Review of a minibinder against a manganese ABC transporter ATPase

A tyrosine on a loop, followed by a proline and an isoleucine, marks this site on the manganese ABC transporter ATPase from Actinomycetes. Beside it lie a partly hydrophobic helix face and a loop rich in arginine. The starting binder was a three-helix protein of 75 residues.

Target sequence: MQLKVKDLHVSLGGREVLTGINLELSEGQLTGLIGPNGAGKTTLMRAILGLVKASSGSVELDGKRPQPGAIGYVPQLSLTEWTYPISVQELVATSFSGQKRRWRRRRAEEWRKVYAALETVELLDYRERPIAELSGGQKQRVVVARALATDPAVLLLDEPFTGLDYPNQDSLATLFSSLVGTGRAILMSSHDLPQAMDVCTDLVMLNRTVRAHGKPEELRDPQPWQETFQVGNDSSLLRVLGVI

Starting binder sequence: METPEEVIYQVNQIFFDYLLSGELEKPEEYMKEMLEIIEKALPVVEWKDEEEKRRVVERLREMVERFRERIEELR

All structures and binding effects here were computed, not measured, and may be mistaken. Each mutant was compared with its parent, the best design up to that point.

The first mutant carried N12R in helix 1, where the binder's Asn12 hydrogen-bonded to target Tyr84 and lay against Ile86. Predicted affinity fell sharply, and no reliable binding arrangement emerged. A long, charged arginine probably could not reproduce the close polar contact of a short amide.

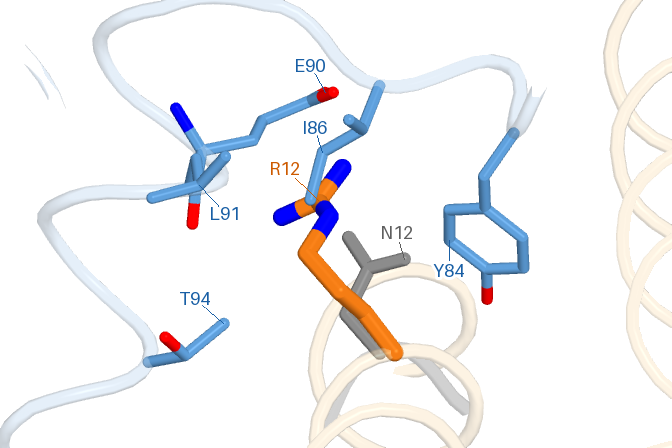
N12R overlaid on the parent's pose near target Tyr84 and Ile86, with the old side chain gray, the new one orange and target residues blue. These views use one predicted model apiece and draw its polar contacts as dashes; a bond that most other predictions lack is treated as absent in the text.

Y9Q, N12L, F15K and R66T came together. Alongside Asn12, the binder's Phe15 and Arg66 touched target Tyr84, while its Tyr9 met target Ala93, Arg101 and Arg107. This mutant ranked worse. Its placement was uncertain, but stripping several partners from Tyr84 was a plausible cause.

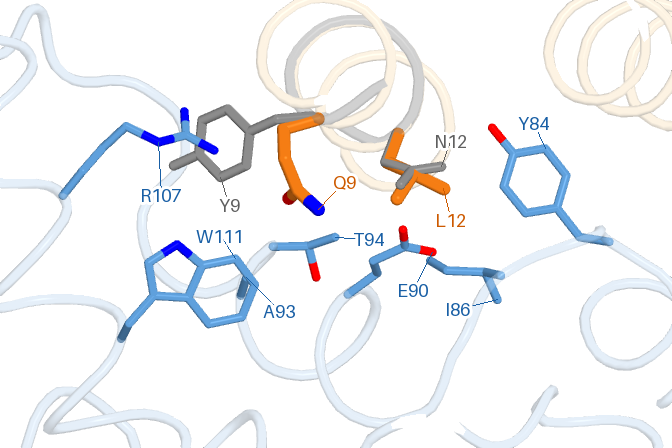
Y9Q and N12L overlaid on the parent's pose near target Tyr84, Ala93 and Arg107.

The next mutant combined N12R with E6D and Q13Y. Binder Glu6 had formed a salt bridge with target Arg107, and binder Gln13 had hydrogen-bonded to target Ala93 and Ser97. It was a poorer predicted binder, with no dependable pose. N12R, already harmful alone, may have been enough to explain this.

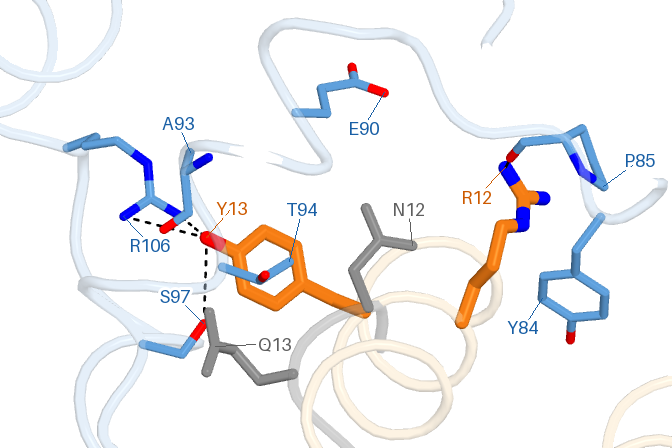
Q13Y and N12R beside target Tyr84, Ala93 and Ser97.

Y9F, N12L, F16I and R59K altered positions 9 and 12 again, along with binder Phe16, which rested on target Ile86, Leu91 and Thr94, and binder Arg59, which paired with target Glu90. The mutant ranked far worse and could not be placed reliably. Lost hydrogen bonds and poorer filling of the hydrophobic patch could both have contributed.

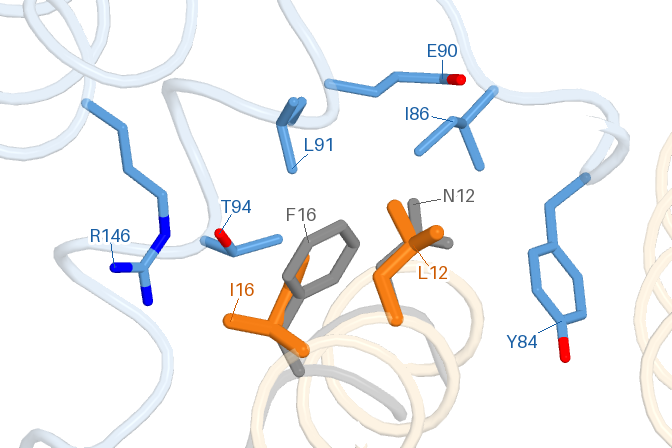
F16I and N12L beside target Tyr84, Ile86, Leu91 and Thr94.

L20Y replaced a helix 1 leucine that touched target Tyr73 and Pro75. Predicted affinity rose greatly, and this mutant became the parent. The binder's new Tyr20 kept both contacts and also reached target Arg146. The longer, flat side chain likely filled this corner better, and aromatic rings generally sit well against arginine.

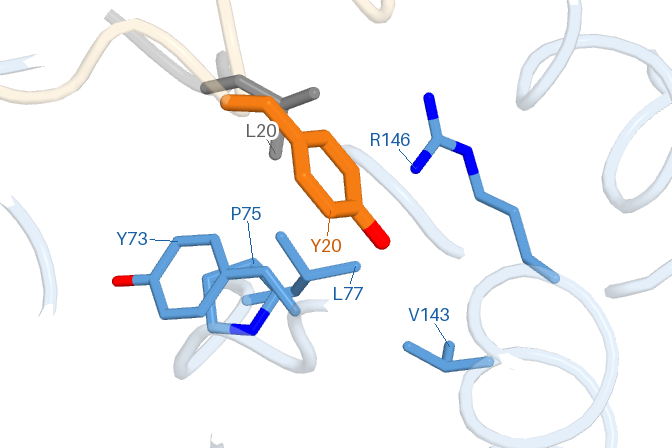
L20Y among target Tyr73, Pro75 and Arg146.

Of K40E, M63K and I71V, only M63K altered a steady contact, that of binder Met63 with target Tyr84 and Pro85. The mutant ranked worse. Lys63 kept those neighbors and hydrogen-bonded to the Pro85 backbone, but binder Arg59 lost its own bond there. One bond may simply have displaced another, which left the decline unexplained.

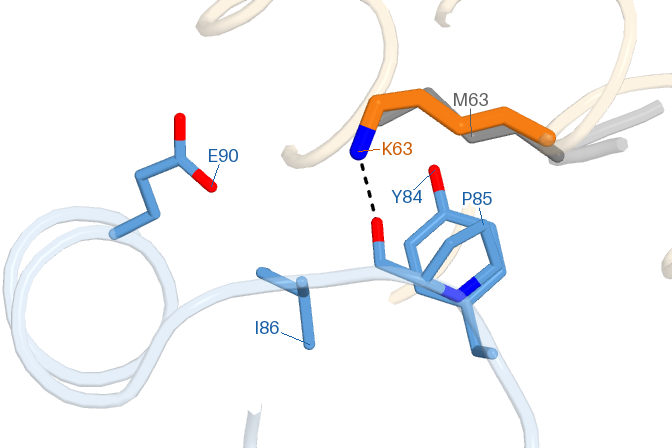
M63K beside target Tyr84 and Pro85.

Y20L returned leucine to the position facing target Tyr73, Pro75 and Arg146, joined by M31F and V45I away from the interface. The result was a much poorer predicted binder without a settled pose. Losing the tyrosine was the likeliest reason, although the other changes were not tested separately.

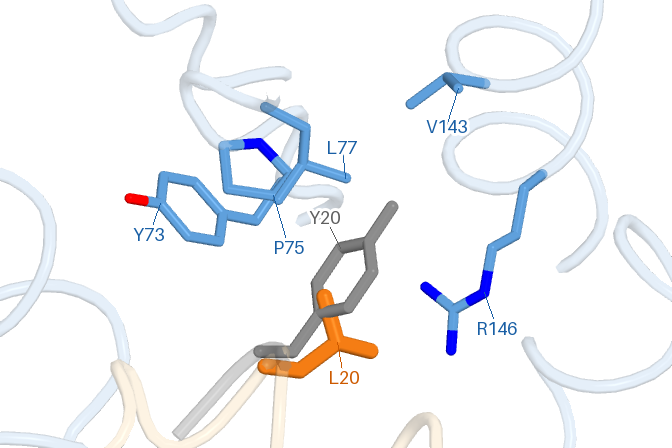
Y20L among target Tyr73, Pro75 and Arg146.

L19H, Y20Q, L24M and R70N changed that tyrosine and its surroundings. Binder Leu19 and Arg70 had contacted target Glu81, the latter through a salt bridge, and binder Leu24 had touched target Val52. Predicted affinity fell steeply. No trustworthy pose remained, perhaps because the ring and the charge pair were removed together.

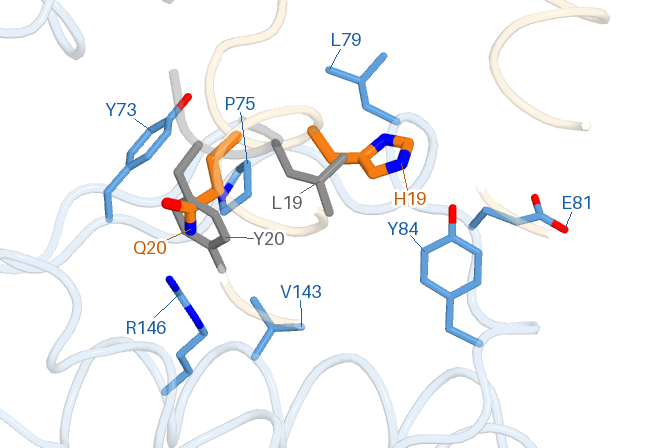
Y20Q and L19H near target Tyr73, Pro75, Glu81 and Arg146.

Next came V11L, L19F, R66V and R70M. Binder Val11 grazed target Tyr84, binder Arg66 lay on target Thr83 and Tyr84, and positions 19 and 70 met target Glu81. This mutant ranked far worse. Leu11 and Val66 behaved much like their predecessors, but Phe19 and Met70 made no lasting contact. Abandoning the acidic Glu81 may have been part of the cost.

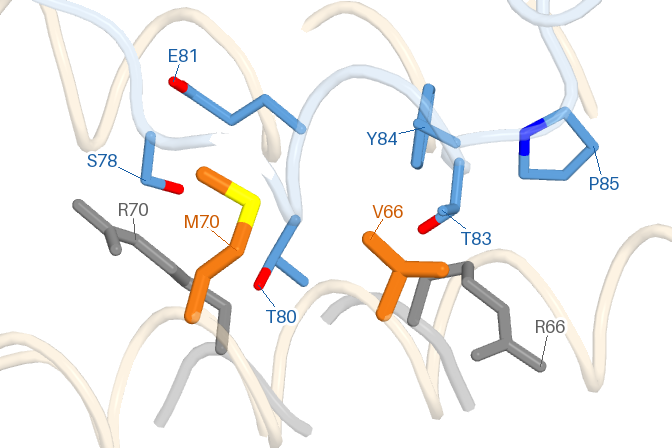
R66V and R70M near target Glu81, Thr83 and Tyr84.

E2V changed a glutamate near the binder's amino terminus that had no regular partner on the target. Predicted affinity fell. Binder Val2 and Glu6 now touched target Trp103, and other contacts formed along that loop, while binder Arg59 stopped leaning on target Pro85. These contacts did not account for the fall.

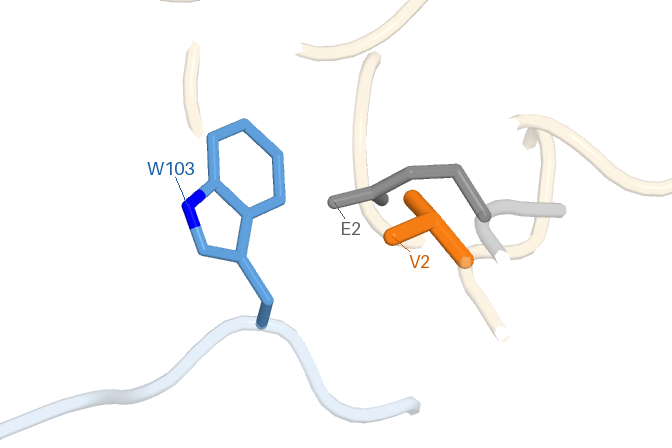
E2V beside target Trp103.

E2V then appeared with F15Y, M63K and R66A, which replaced binder residues gathered around target Tyr84. The combination was a better predicted binder and became the parent. In a shifted pose, binder Val2 and Gln10 met target Trp103, and binder Tyr15, Lys63 and Ala66 all touched Tyr84. Lys63 again took over from Arg59 in bonding to the target's Pro85 backbone. Since E2V and M63K had each appeared in poorer mutants, their value probably depended on context, and no single change could be credited.

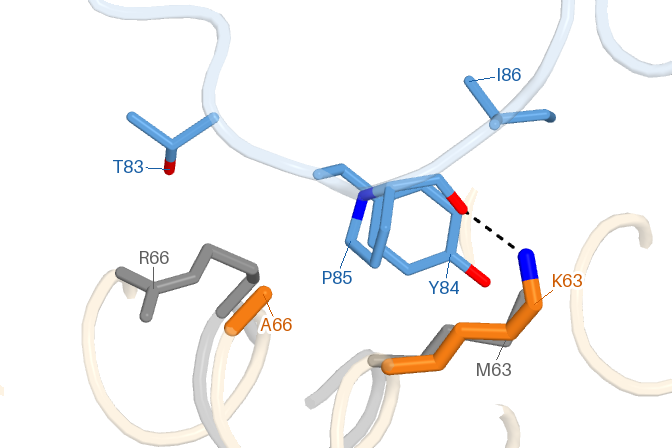
M63K and R66A near target Thr83, Tyr84 and Pro85.

Y15I, E36I, R59N and K63I followed. Binder Glu36 had no steady contact, but the other replaced residues held target Tyr84, Pro85 and Glu90 between them. The mutant ranked far worse, and its position was unresolved. Removing an aromatic ring, a salt bridge and a hydrogen bond from one region likely left too little to hold it.

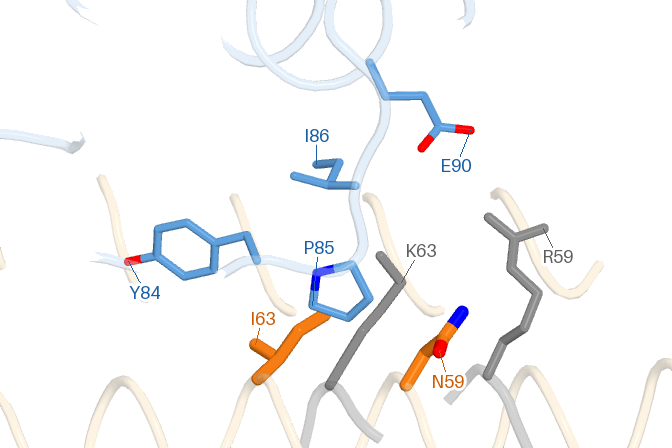
K63I and R59N near target Tyr84, Pro85 and Glu90.

E5I, N12Y and E36V replaced two binder glutamates outside the interface and the asparagine bonded to target Tyr84. Predicted affinity dropped a long way, leaving no credible pose. As with earlier changes at position 12, loss of the amide's hydrogen bond was a reasonable suspect.

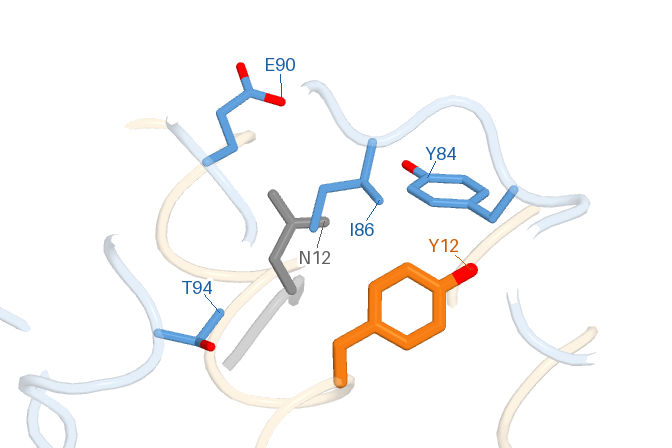
N12Y beside target Tyr84 and Ile86.

K40E was tried alone, at a helix 2 lysine with no persistent target contact. Predicted affinity was essentially unchanged, and the parent stayed. Binder Glu40 formed a salt bridge with target Arg102, as did binder Arg70 with target Glu81. Such pairs may have added little because water competes for exposed charges.

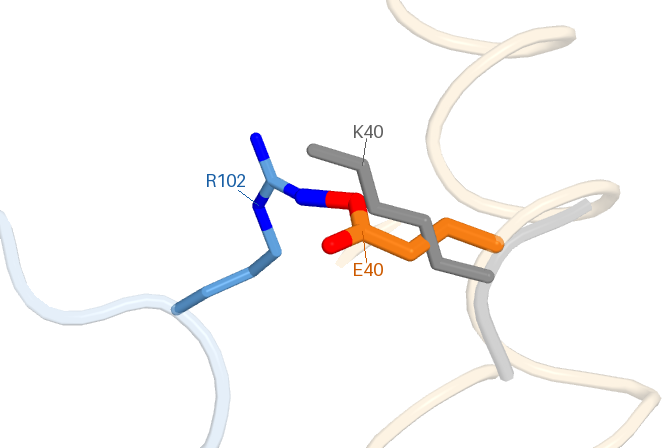
K40E beside target Arg102.

Another mutant carried E5R, Y15W, D17K and E33D. In the binder, Glu5 was free, Tyr15 lay on target Tyr84, Asp17 brushed target Ser97, and Glu33 paired with target Arg101. It was a far poorer predicted binder. Trp15 spread onto target Ile86 and Leu91, binder Phe16 lost target Trp82, Tyr84 and Ile86, and the Arg101 salt bridge vanished. The tryptophan may have crowded its neighbor, and added positive charge probably suited this basic site badly.

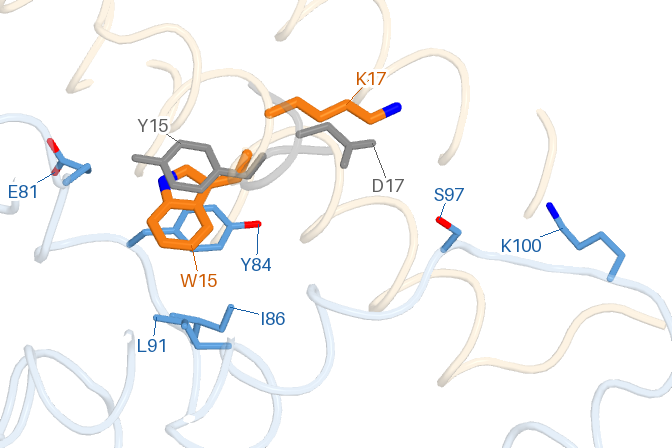
Y15W and D17K near target Tyr84, Ile86, Leu91 and Ser97.

E62D shortened a helix 3 glutamate that only skimmed target Pro85. The mutant ranked about level with the parent and was not kept. Aspartate made the same marginal contact with the same charge, which presumably explained the indifference.

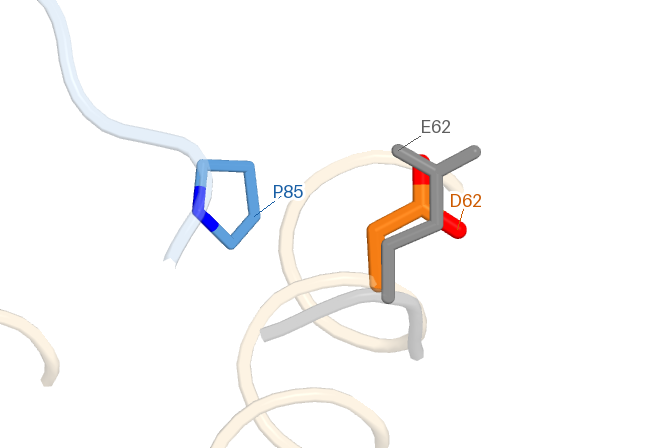
E62D beside target Pro85.

Y9T, N12A and K63M replaced binder side chains that hydrogen-bonded to the target: Tyr9 to Ala93 and Arg106, Asn12 to Tyr84, and Lys63 to Pro85. Predicted affinity fell. Thr9 still bonded to Arg106 and Met63 covered the Tyr84 loop, but Ala12 retained only target Ile86. The pose moved, drawing binder Phe16 off target Trp82 and Thr94, and binder Tyr20 off target Tyr73. That loosening and the missing Asn12 bond may have outweighed new contacts elsewhere.

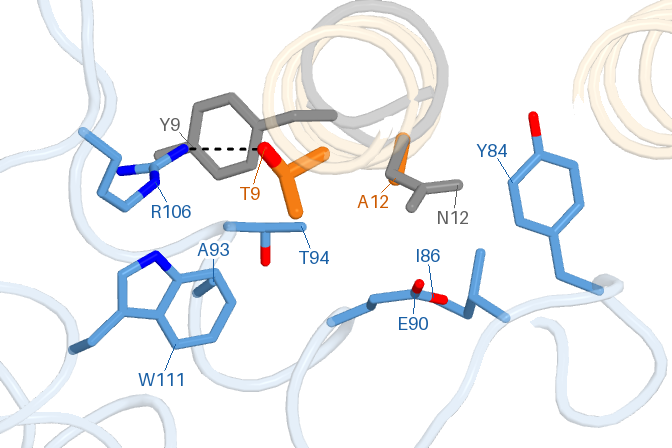
Y9T and N12A near target Tyr84, Ile86, Ala93 and Arg106.

Y9H, Q13S and K40E changed the same binder tyrosine, the glutamine lying on target Thr94 and Ser97, and the unengaged helix 2 lysine. This mutant ranked better and replaced the parent. Binder His9 touched target Ala93 and hydrogen-bonded to Arg107, binder Ser13 stayed on Ser97, and binder Gln10 gained target Lys100. Glu40 had no steady partner this time. Smaller side chains may have seated helix 1 more comfortably, but neither change was isolated.

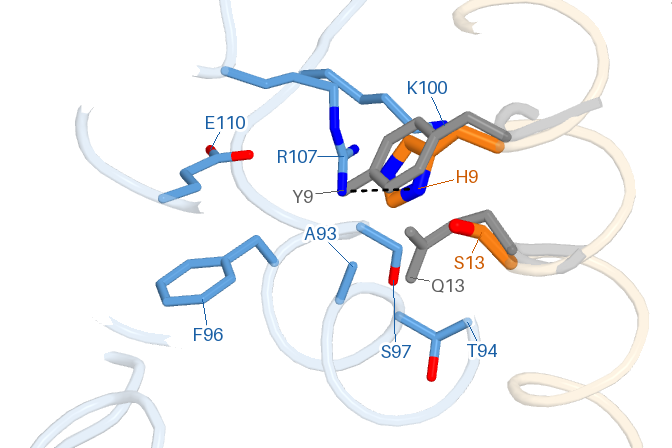
Y9H and Q13S near target Ala93, Ser97 and Arg107.

That mutant was the best overall, a far better predicted binder than the start, with a confidently modelled interface. It carried E2V, Y9H, Q13S, F15Y, L20Y, K40E, M63K and R66A.

Final binder sequence: MVTPEEVIHQVNSIYFDYLYSGELEKPEEYMKEMLEIIEEALPVVEWKDEEEKRRVVERLREKVEAFRERIEELR

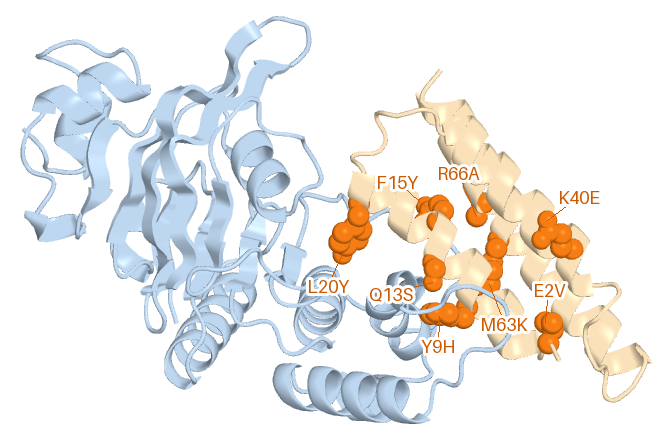
The final complex, with the target pale blue, the binder pale orange and side chains that differ from the start as orange spheres.

The predictions favored an interface carried by binder helix 1. The clearest preference was for tyrosine at position 20, against target Tyr73, Pro75 and Arg146. Position 12 favored a small amide bonded to target Tyr84, and every mutant that replaced it ranked worse. On the weaker evidence of combined changes, phenylalanine at 16 suited the target's Ile86 and Leu91 patch, phenylalanine or tyrosine at 15 suited Tyr84, and histidine at 9 with serine at 13 suited the target helix. On helix 3, the best design kept Arg59 paired with target Glu90 and Lys63 bonded to target Pro85, with only an alanine at 66.

The predictions disfavored leucine at 20, as well as combinations that put tryptophan, isoleucine or lysine at 15, removed the partners of target Glu81, or turned acidic residues on helix 1 basic. Extra contacts with the target's arginine-rich loop, whether at Arg102 or Trp103, did not by themselves raise predicted affinity.